User: What is the target, and where does the nanobody sit on it?

Expert: It is a lactococcin 972 family bacteriocin from Streptomyces, possibly just one domain. The site is mostly beta strand, mixing aromatic, polar and charged side chains. All structures and binding changes here are a model's predictions, not measurements.

User: These are the sequences, numbered sequentially along each chain rather than by an antibody scheme.

Target: MAKVAVTASVLLAGMAVATPAQAASGVTRGHIGCFNYSYGDGISTTTVYFHNICKHTATINIWWKDGRIDYMRAATVKANGKGHLKHTGSIKSIYG

Starting nanobody: EVQLVESGGGLVQAGGSLRLSCVASGIIFSLNAMAWYRQPPGNERDWVATIFGDKTLYADSVKGRFTVSRDNAKNTLYLQMNSLEPEDTATYYCWDANNDIWGQGTLVTVSS

What does the first round, Lys55→Leu in the binder's CDR2, do?

Expert: It is expected to hurt. Lys55 only grazes the target's Gly96, yet with leucine the model cannot place the binder reliably. So faint a contact does not explain this. The starting design remains the reference, the best so far, on which each replacement is made.

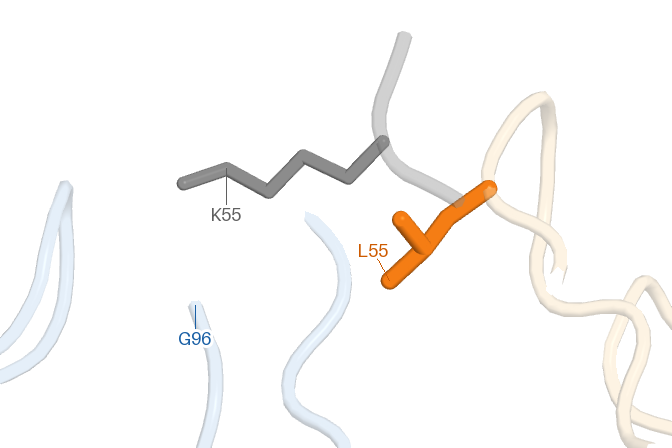
Lys55→Leu near the target's Gly96, with the old side chain gray, the new one orange and target residues blue. In every panel, a dashed line is a polar contact in that particular model; some don't hold up in repeat predictions, and the text doesn't count them.

User: And Ala97→Val, in CDR3?

Expert: This variant is less likely to bind, by the model, and its placement is uncertain. Ala97 rests against the target's Met72 and Arg73 and forms a backbone-to-backbone hydrogen bond with Ala74. Backbones that close may leave no room for a branched side chain.

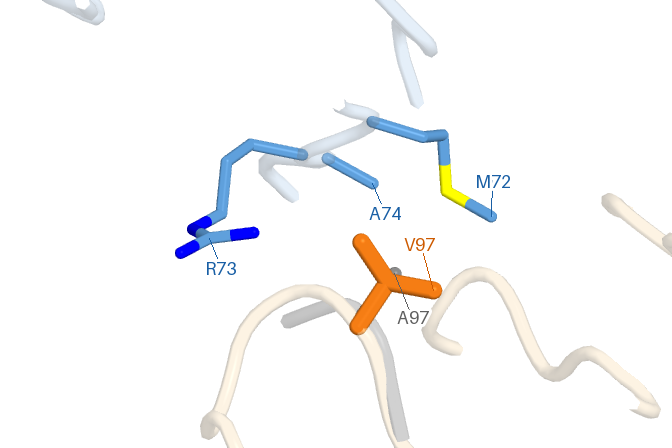
Ala97→Val laid onto the earlier pose, by the target's Met72, Arg73 and Ala74.

User: What about Ala97→Tyr?

Expert: That is also expected to hurt, with no dependable binding arrangement. A ring could offer Met72 and Arg73 more surface, but probably cannot fit where alanine's methyl does.

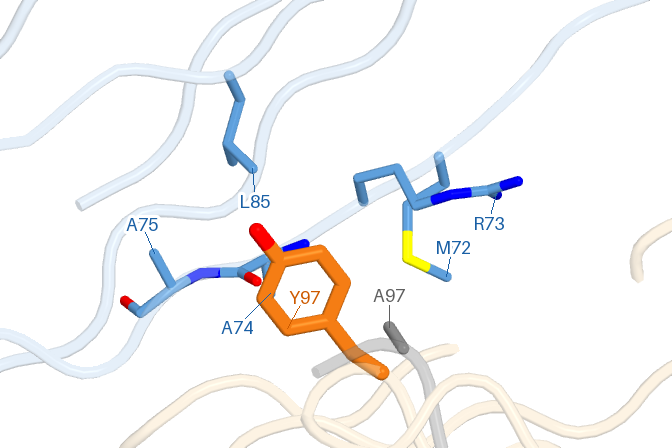
Ala97→Tyr laid onto the earlier pose, near target residues including Met72, Arg73 and Ala74.

User: Next door, Asn98→Asp?

Expert: By the model, binding becomes less likely, and the pose is unresolved. Asn98 lies against the target's Ala74 and hydrogen-bonds to Thr76. Aspartate keeps the shape but swaps a hydrogen-bond donor for a negative charge, which may suit these uncharged partners poorly.

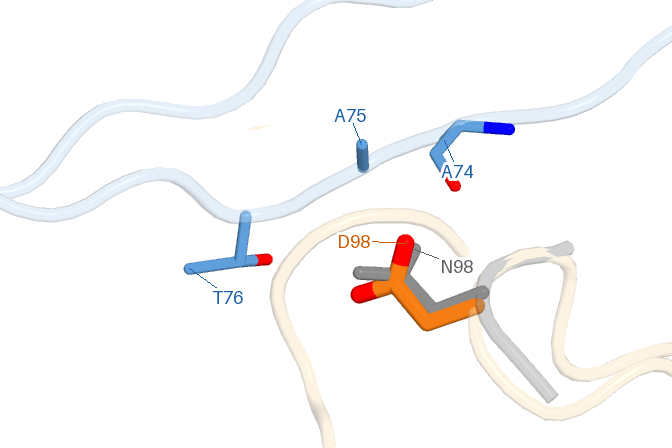
Asn98→Asp laid onto the earlier pose, by the target's Ala74, Ala75 and Thr76.

User: How does Leu31→Val in CDR1 fare?

Expert: It is expected to hurt. Leu31 touches the target's Thr57 and Thr76, with a backbone hydrogen bond to Thr59. Valine yields no trustworthy pose, perhaps because its shorter side chain supports that packing less well.

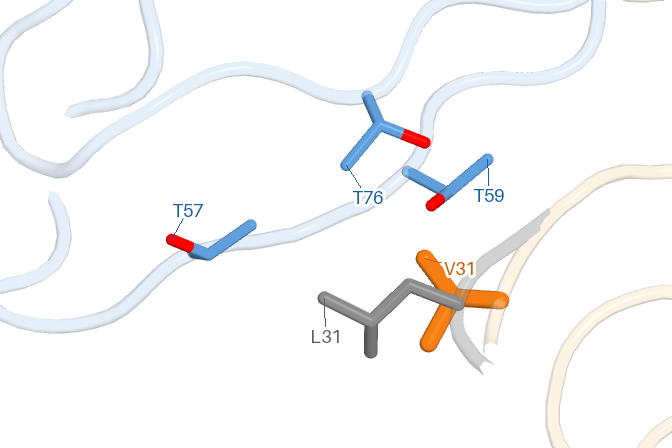
Leu31→Val beside the target's Thr57, Thr59 and Thr76.

User: And Asp100→His, in CDR3?

Expert: Predicted binding is about the same, so the reference stays. Histidine still meets the target's Arg73 but gives up aspartate's salt bridge to it. The binder shifts, its Glu44 reaching Ile69 and its Trp95 hydrogen-bonding to the Met72 backbone, which may offset the loss.

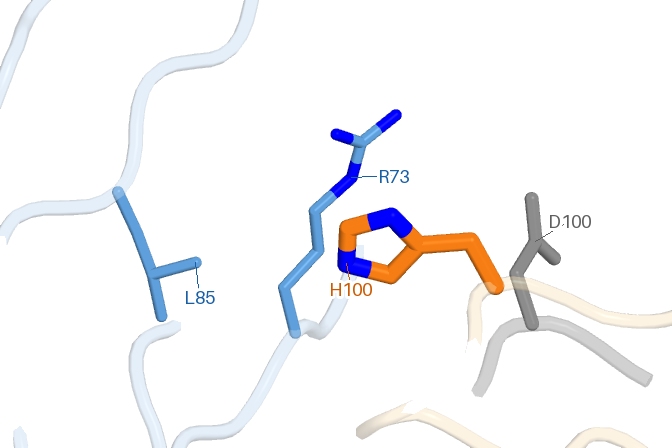
Asp100→His near the target's Arg73 and Leu85.

User: What about Asp100→Ala?

Expert: This design is far more likely to bind, by the model, and becomes the reference. Alanine also touches Arg73 without a salt bridge, and the pose shifts. The binder's framework Tyr37 now hydrogen-bonds to the backbone of the target's Asp70 and Met72, and Glu44 meets Ile69, while Leu31 leaves Thr57. Since histidine also removes the charge, alanine's small size is the likelier advantage, letting the binder settle along the strand.

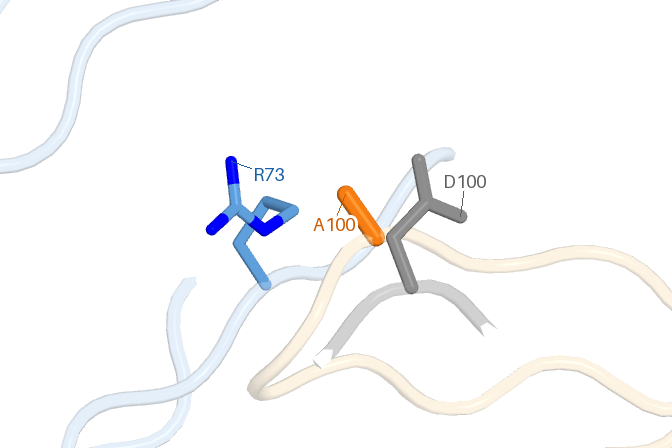
Asp100→Ala beside the target's Arg73.

User: What does Phe52→Leu in CDR2 do?

Expert: The model sees no real change, and it is not kept. Leucine lies against the target's Asn61 and Tyr95 as phenylalanine does, so the ring appears dispensable.

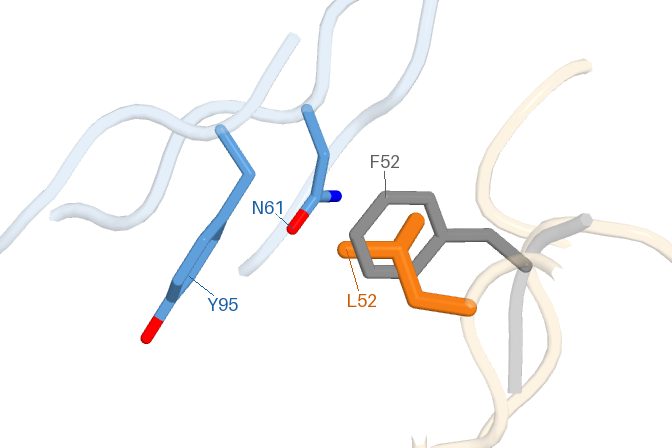
Phe52→Leu by the target's Asn61 and Tyr95.

User: And Leu57→Phe, in the same loop?

Expert: It is expected to help, and joins Ala100 in the reference. Both side chains contact the target's Trp63 and Tyr95, but a flat ring plausibly fits those aromatics better. Elsewhere, the binder's Phe52 picks up Thr59, while Glu44 loses Ile69.

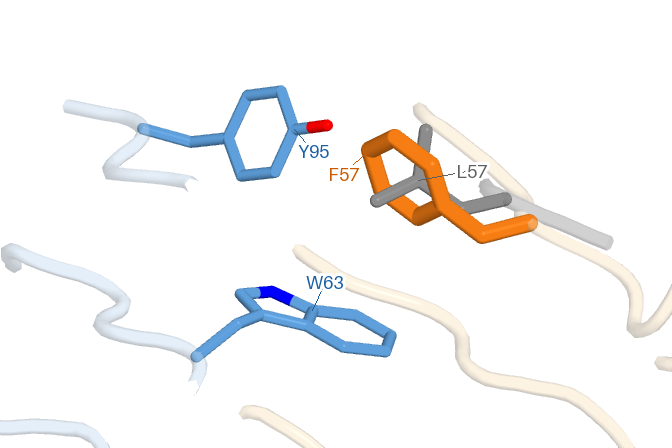
Leu57→Phe by the target's Trp63 and Tyr95.

User: How about Ala100→Trp?

Expert: Binding becomes far less likely, by the model. Tryptophan still touches the target's Arg73, but the binder's Trp95 comes away from Tyr71 and Arg73, and Ala97 loses a backbone hydrogen bond to Arg73. The bulk seems to pry CDR3 from the strand.

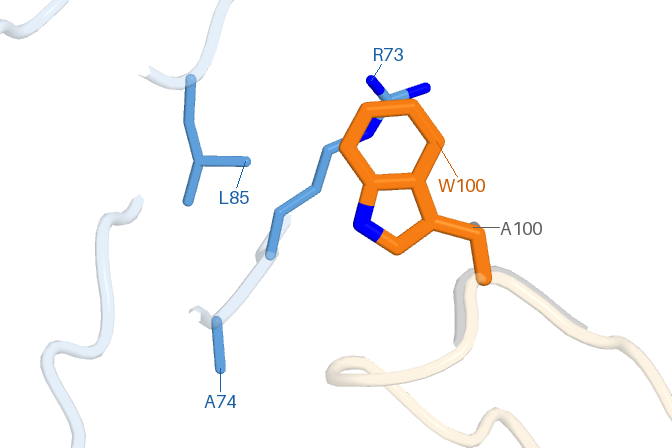
Ala100→Trp near the target's Arg73, Ala74 and Leu85.

User: And Ala97→Gln?

Expert: It is expected to hurt badly, leaving the binder without a reliable placement. In the reference, Ala97 nestles against Met72 and Arg73, its backbone bonded to Arg73 and Ala74. Branched, aromatic and flexible polar replacements all fare worse, which points to a lack of space.

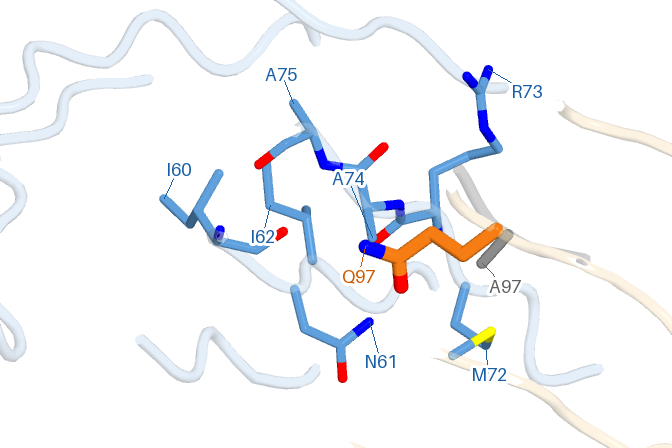
Ala97→Gln laid onto the earlier pose, near target residues including Met72, Arg73 and Ala74.

User: What happens with Phe52→Ser?

Expert: The model makes this design more likely to bind, and it becomes the reference. Phenylalanine's packing on the target's Thr59, Ile60, Asn61 and Tyr95 gives way to a hydrogen bond with Asn61. The binder's Tyr37 loses its bond to Asp70 but meets Tyr71, while Glu44 and Asp46 reach Ile69. Given leucine's neutral result, a small polar partner may suit Asn61 better than a hydrophobic one.

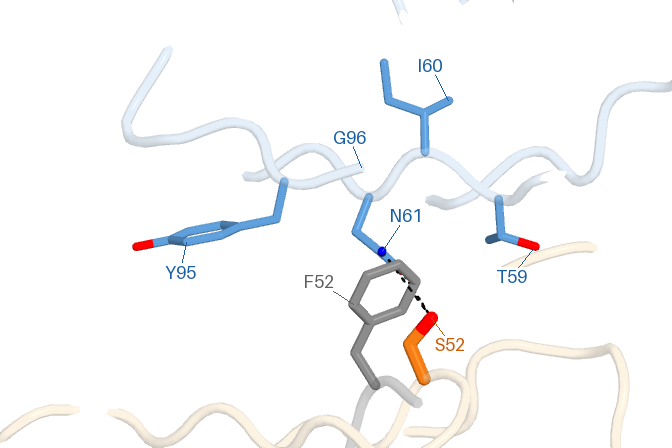
Phe52→Ser near target residues including Thr59, Asn61 and Tyr95.

User: Back in CDR1, Leu31→Phe?

Expert: It is expected to make little difference. In this reference Leu31 only brushes the target's Thr59 and Thr76, and phenylalanine does no more, so leucine stays.

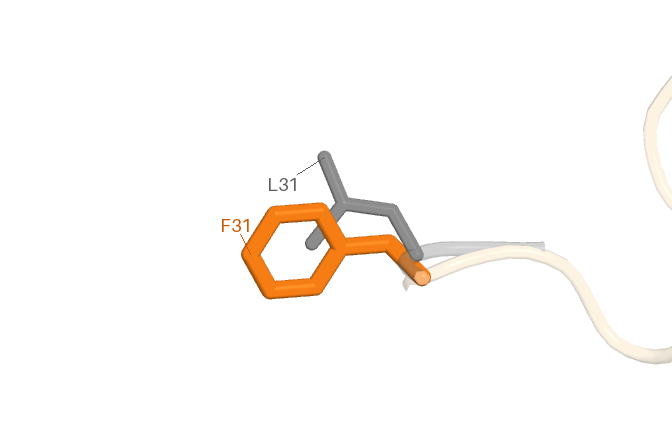
Leu31→Phe, with no target residue close enough to be drawn.

User: And Thr50→Tyr, in CDR2?

Expert: Predicted binding holds about level, so threonine stays. Tyrosine keeps its contacts with the target's Trp63 and Met72, and also touches and hydrogen-bonds to Asn61. The binder's Glu44 gains a salt bridge to Arg68, and Tyr37 trades Tyr71 for contacts with Asp70 and Met72. However, Asp46 loses its bond to the Asp70 backbone and Ala97 leaves Met72, so gains and losses may cancel.

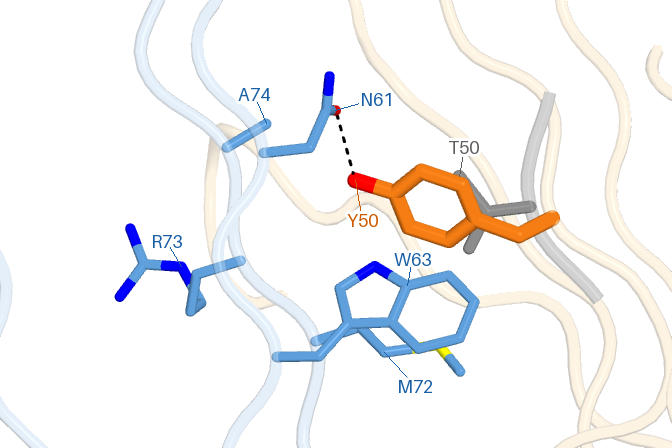
Thr50→Tyr near target residues including Asn61, Trp63 and Met72.

User: What about Lys55→Thr?

Expert: The binder is about as likely to bind, by the model, and the replacement is not carried forward. Lys55 has no lasting contact here, while threonine reaches the target's Tyr95 to no evident benefit. The lysine's charge therefore seems unnecessary in this reference.

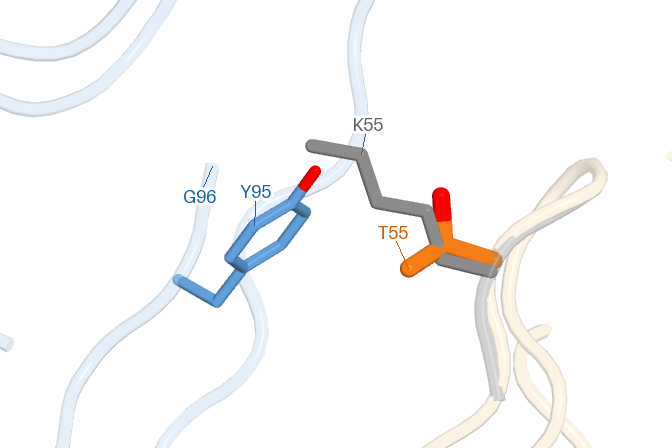
Lys55→Thr by the target's Tyr95 and Gly96.

User: And Leu31→Ile?

Expert: No real change is expected, and leucine remains. Isoleucine turns faint contacts into packing on the target's Thr76 and a backbone hydrogen bond to Thr59. It branches like valine, so branching alone is unlikely to explain valine's result, though that was on a different reference.

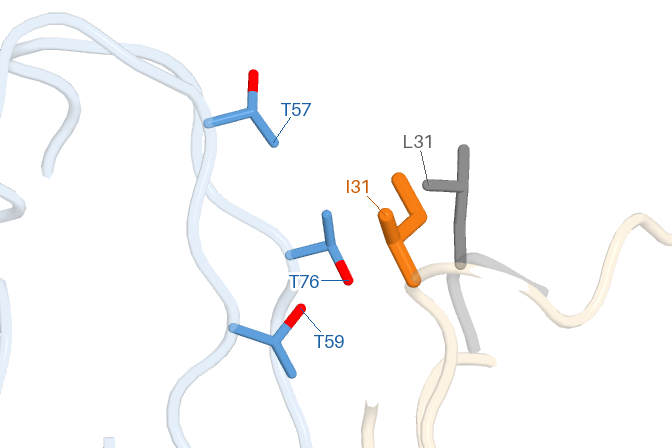
Leu31→Ile by the target's Thr57, Thr59 and Thr76.

User: How does Thr50→Lys do?

Expert: By the model, it is much less likely to bind, and no convincing pose emerges. Thr50 sits against the target's Trp63 and Met72. Since the large tyrosine is tolerated, the probable trouble is burying a charge against that hydrophobic surface.

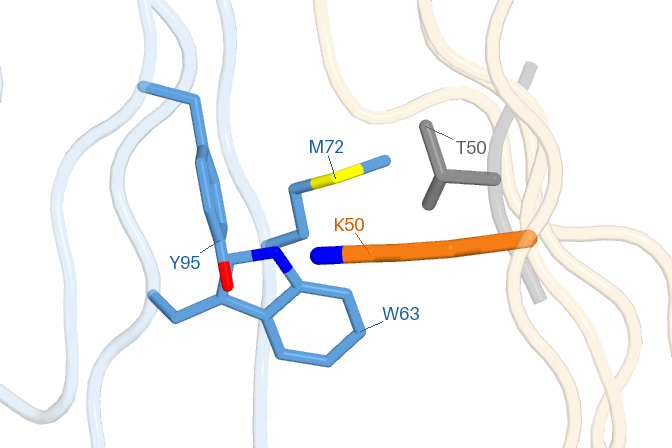
Thr50→Lys laid out near the target's Trp63, Met72 and Tyr95.

User: And Ala35→Met, at the end of CDR1?

Expert: That is expected to hurt a great deal. Alanine hardly reaches the target's Met72, whereas methionine presses on both Met72 and Trp63. The binder's Glu44 gains Arg68 and Trp102 gains Tyr71, but Tyr37 loses Tyr71, and Asp46 loses Ile69 and its bond to the Asp70 backbone. The longer side chain may wedge the framework out of position.

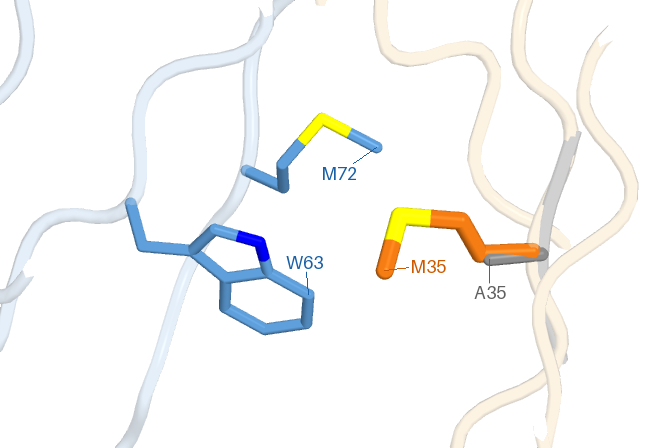
Ala35→Met by the target's Trp63 and Met72, with the old binder laid onto the new pose.

User: What about Phe57→Tyr?

Expert: The predicted effect is neutral, so phenylalanine stays. Tyrosine keeps the same contacts with the target's Trp63 and Tyr95, suggesting that the ring matters and the hydroxyl adds little.

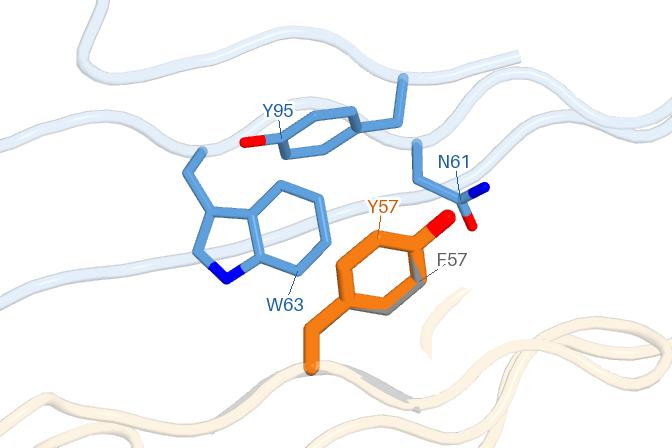
Phe57→Tyr near the target's Asn61, Trp63 and Tyr95.

User: Which design comes out best overall?

Expert: The one carrying Phe52→Ser/Leu57→Phe/Asp100→Ala. By the model, it is far more likely to bind than the start, and its interface is predicted with confidence.

Its sequence: EVQLVESGGGLVQAGGSLRLSCVASGIIFSLNAMAWYRQPPGNERDWVATISGDKTFYADSVKGRFTVSRDNAKNTLYLQMNSLEPEDTATYYCWDANNAIWGQGTLVTVSS

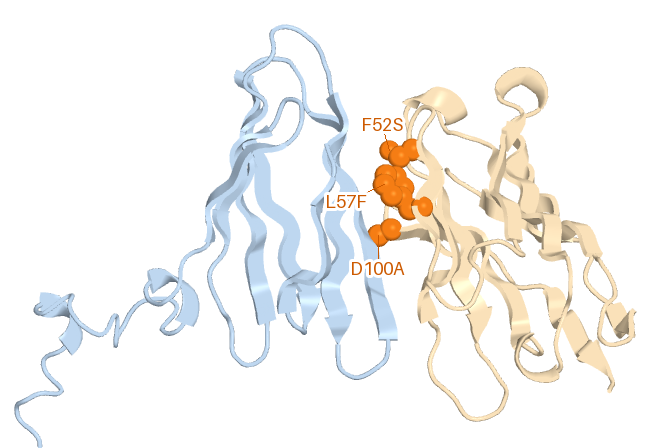
The final complex, with the target pale blue, the binder pale orange and side chains that differ from the start as orange spheres.

User: So what does this target want from a binder?

Expert: The predictions favor a close fit along the target's Ile69 to Thr76 stretch, secured largely by backbone hydrogen bonds. The binder's Tyr37, Asp46, Trp47, Trp95, Ala97 and Asn98 supply these, though only the last two are probed by replacement. They favor alanine at binder positions 35, 97 and 100, even at the cost of a salt bridge to Arg73, and asparagine at 98 facing Thr76.

On the neighboring surface, they favor an aromatic ring at 57 against Trp63 and Tyr95, a small hydrogen-bonding serine at 52 for Asn61, and uncharged threonine or tyrosine at 50 over Trp63 and Met72. Positions 31 and 55 allow some variation, although valine and leucine, respectively, are expected to hurt the starting design.

The predictions argue against bulk at 35, 97 or 100, lysine at 50 and aspartate at 98. An added contact seems worth little if it disturbs the fit along the strand.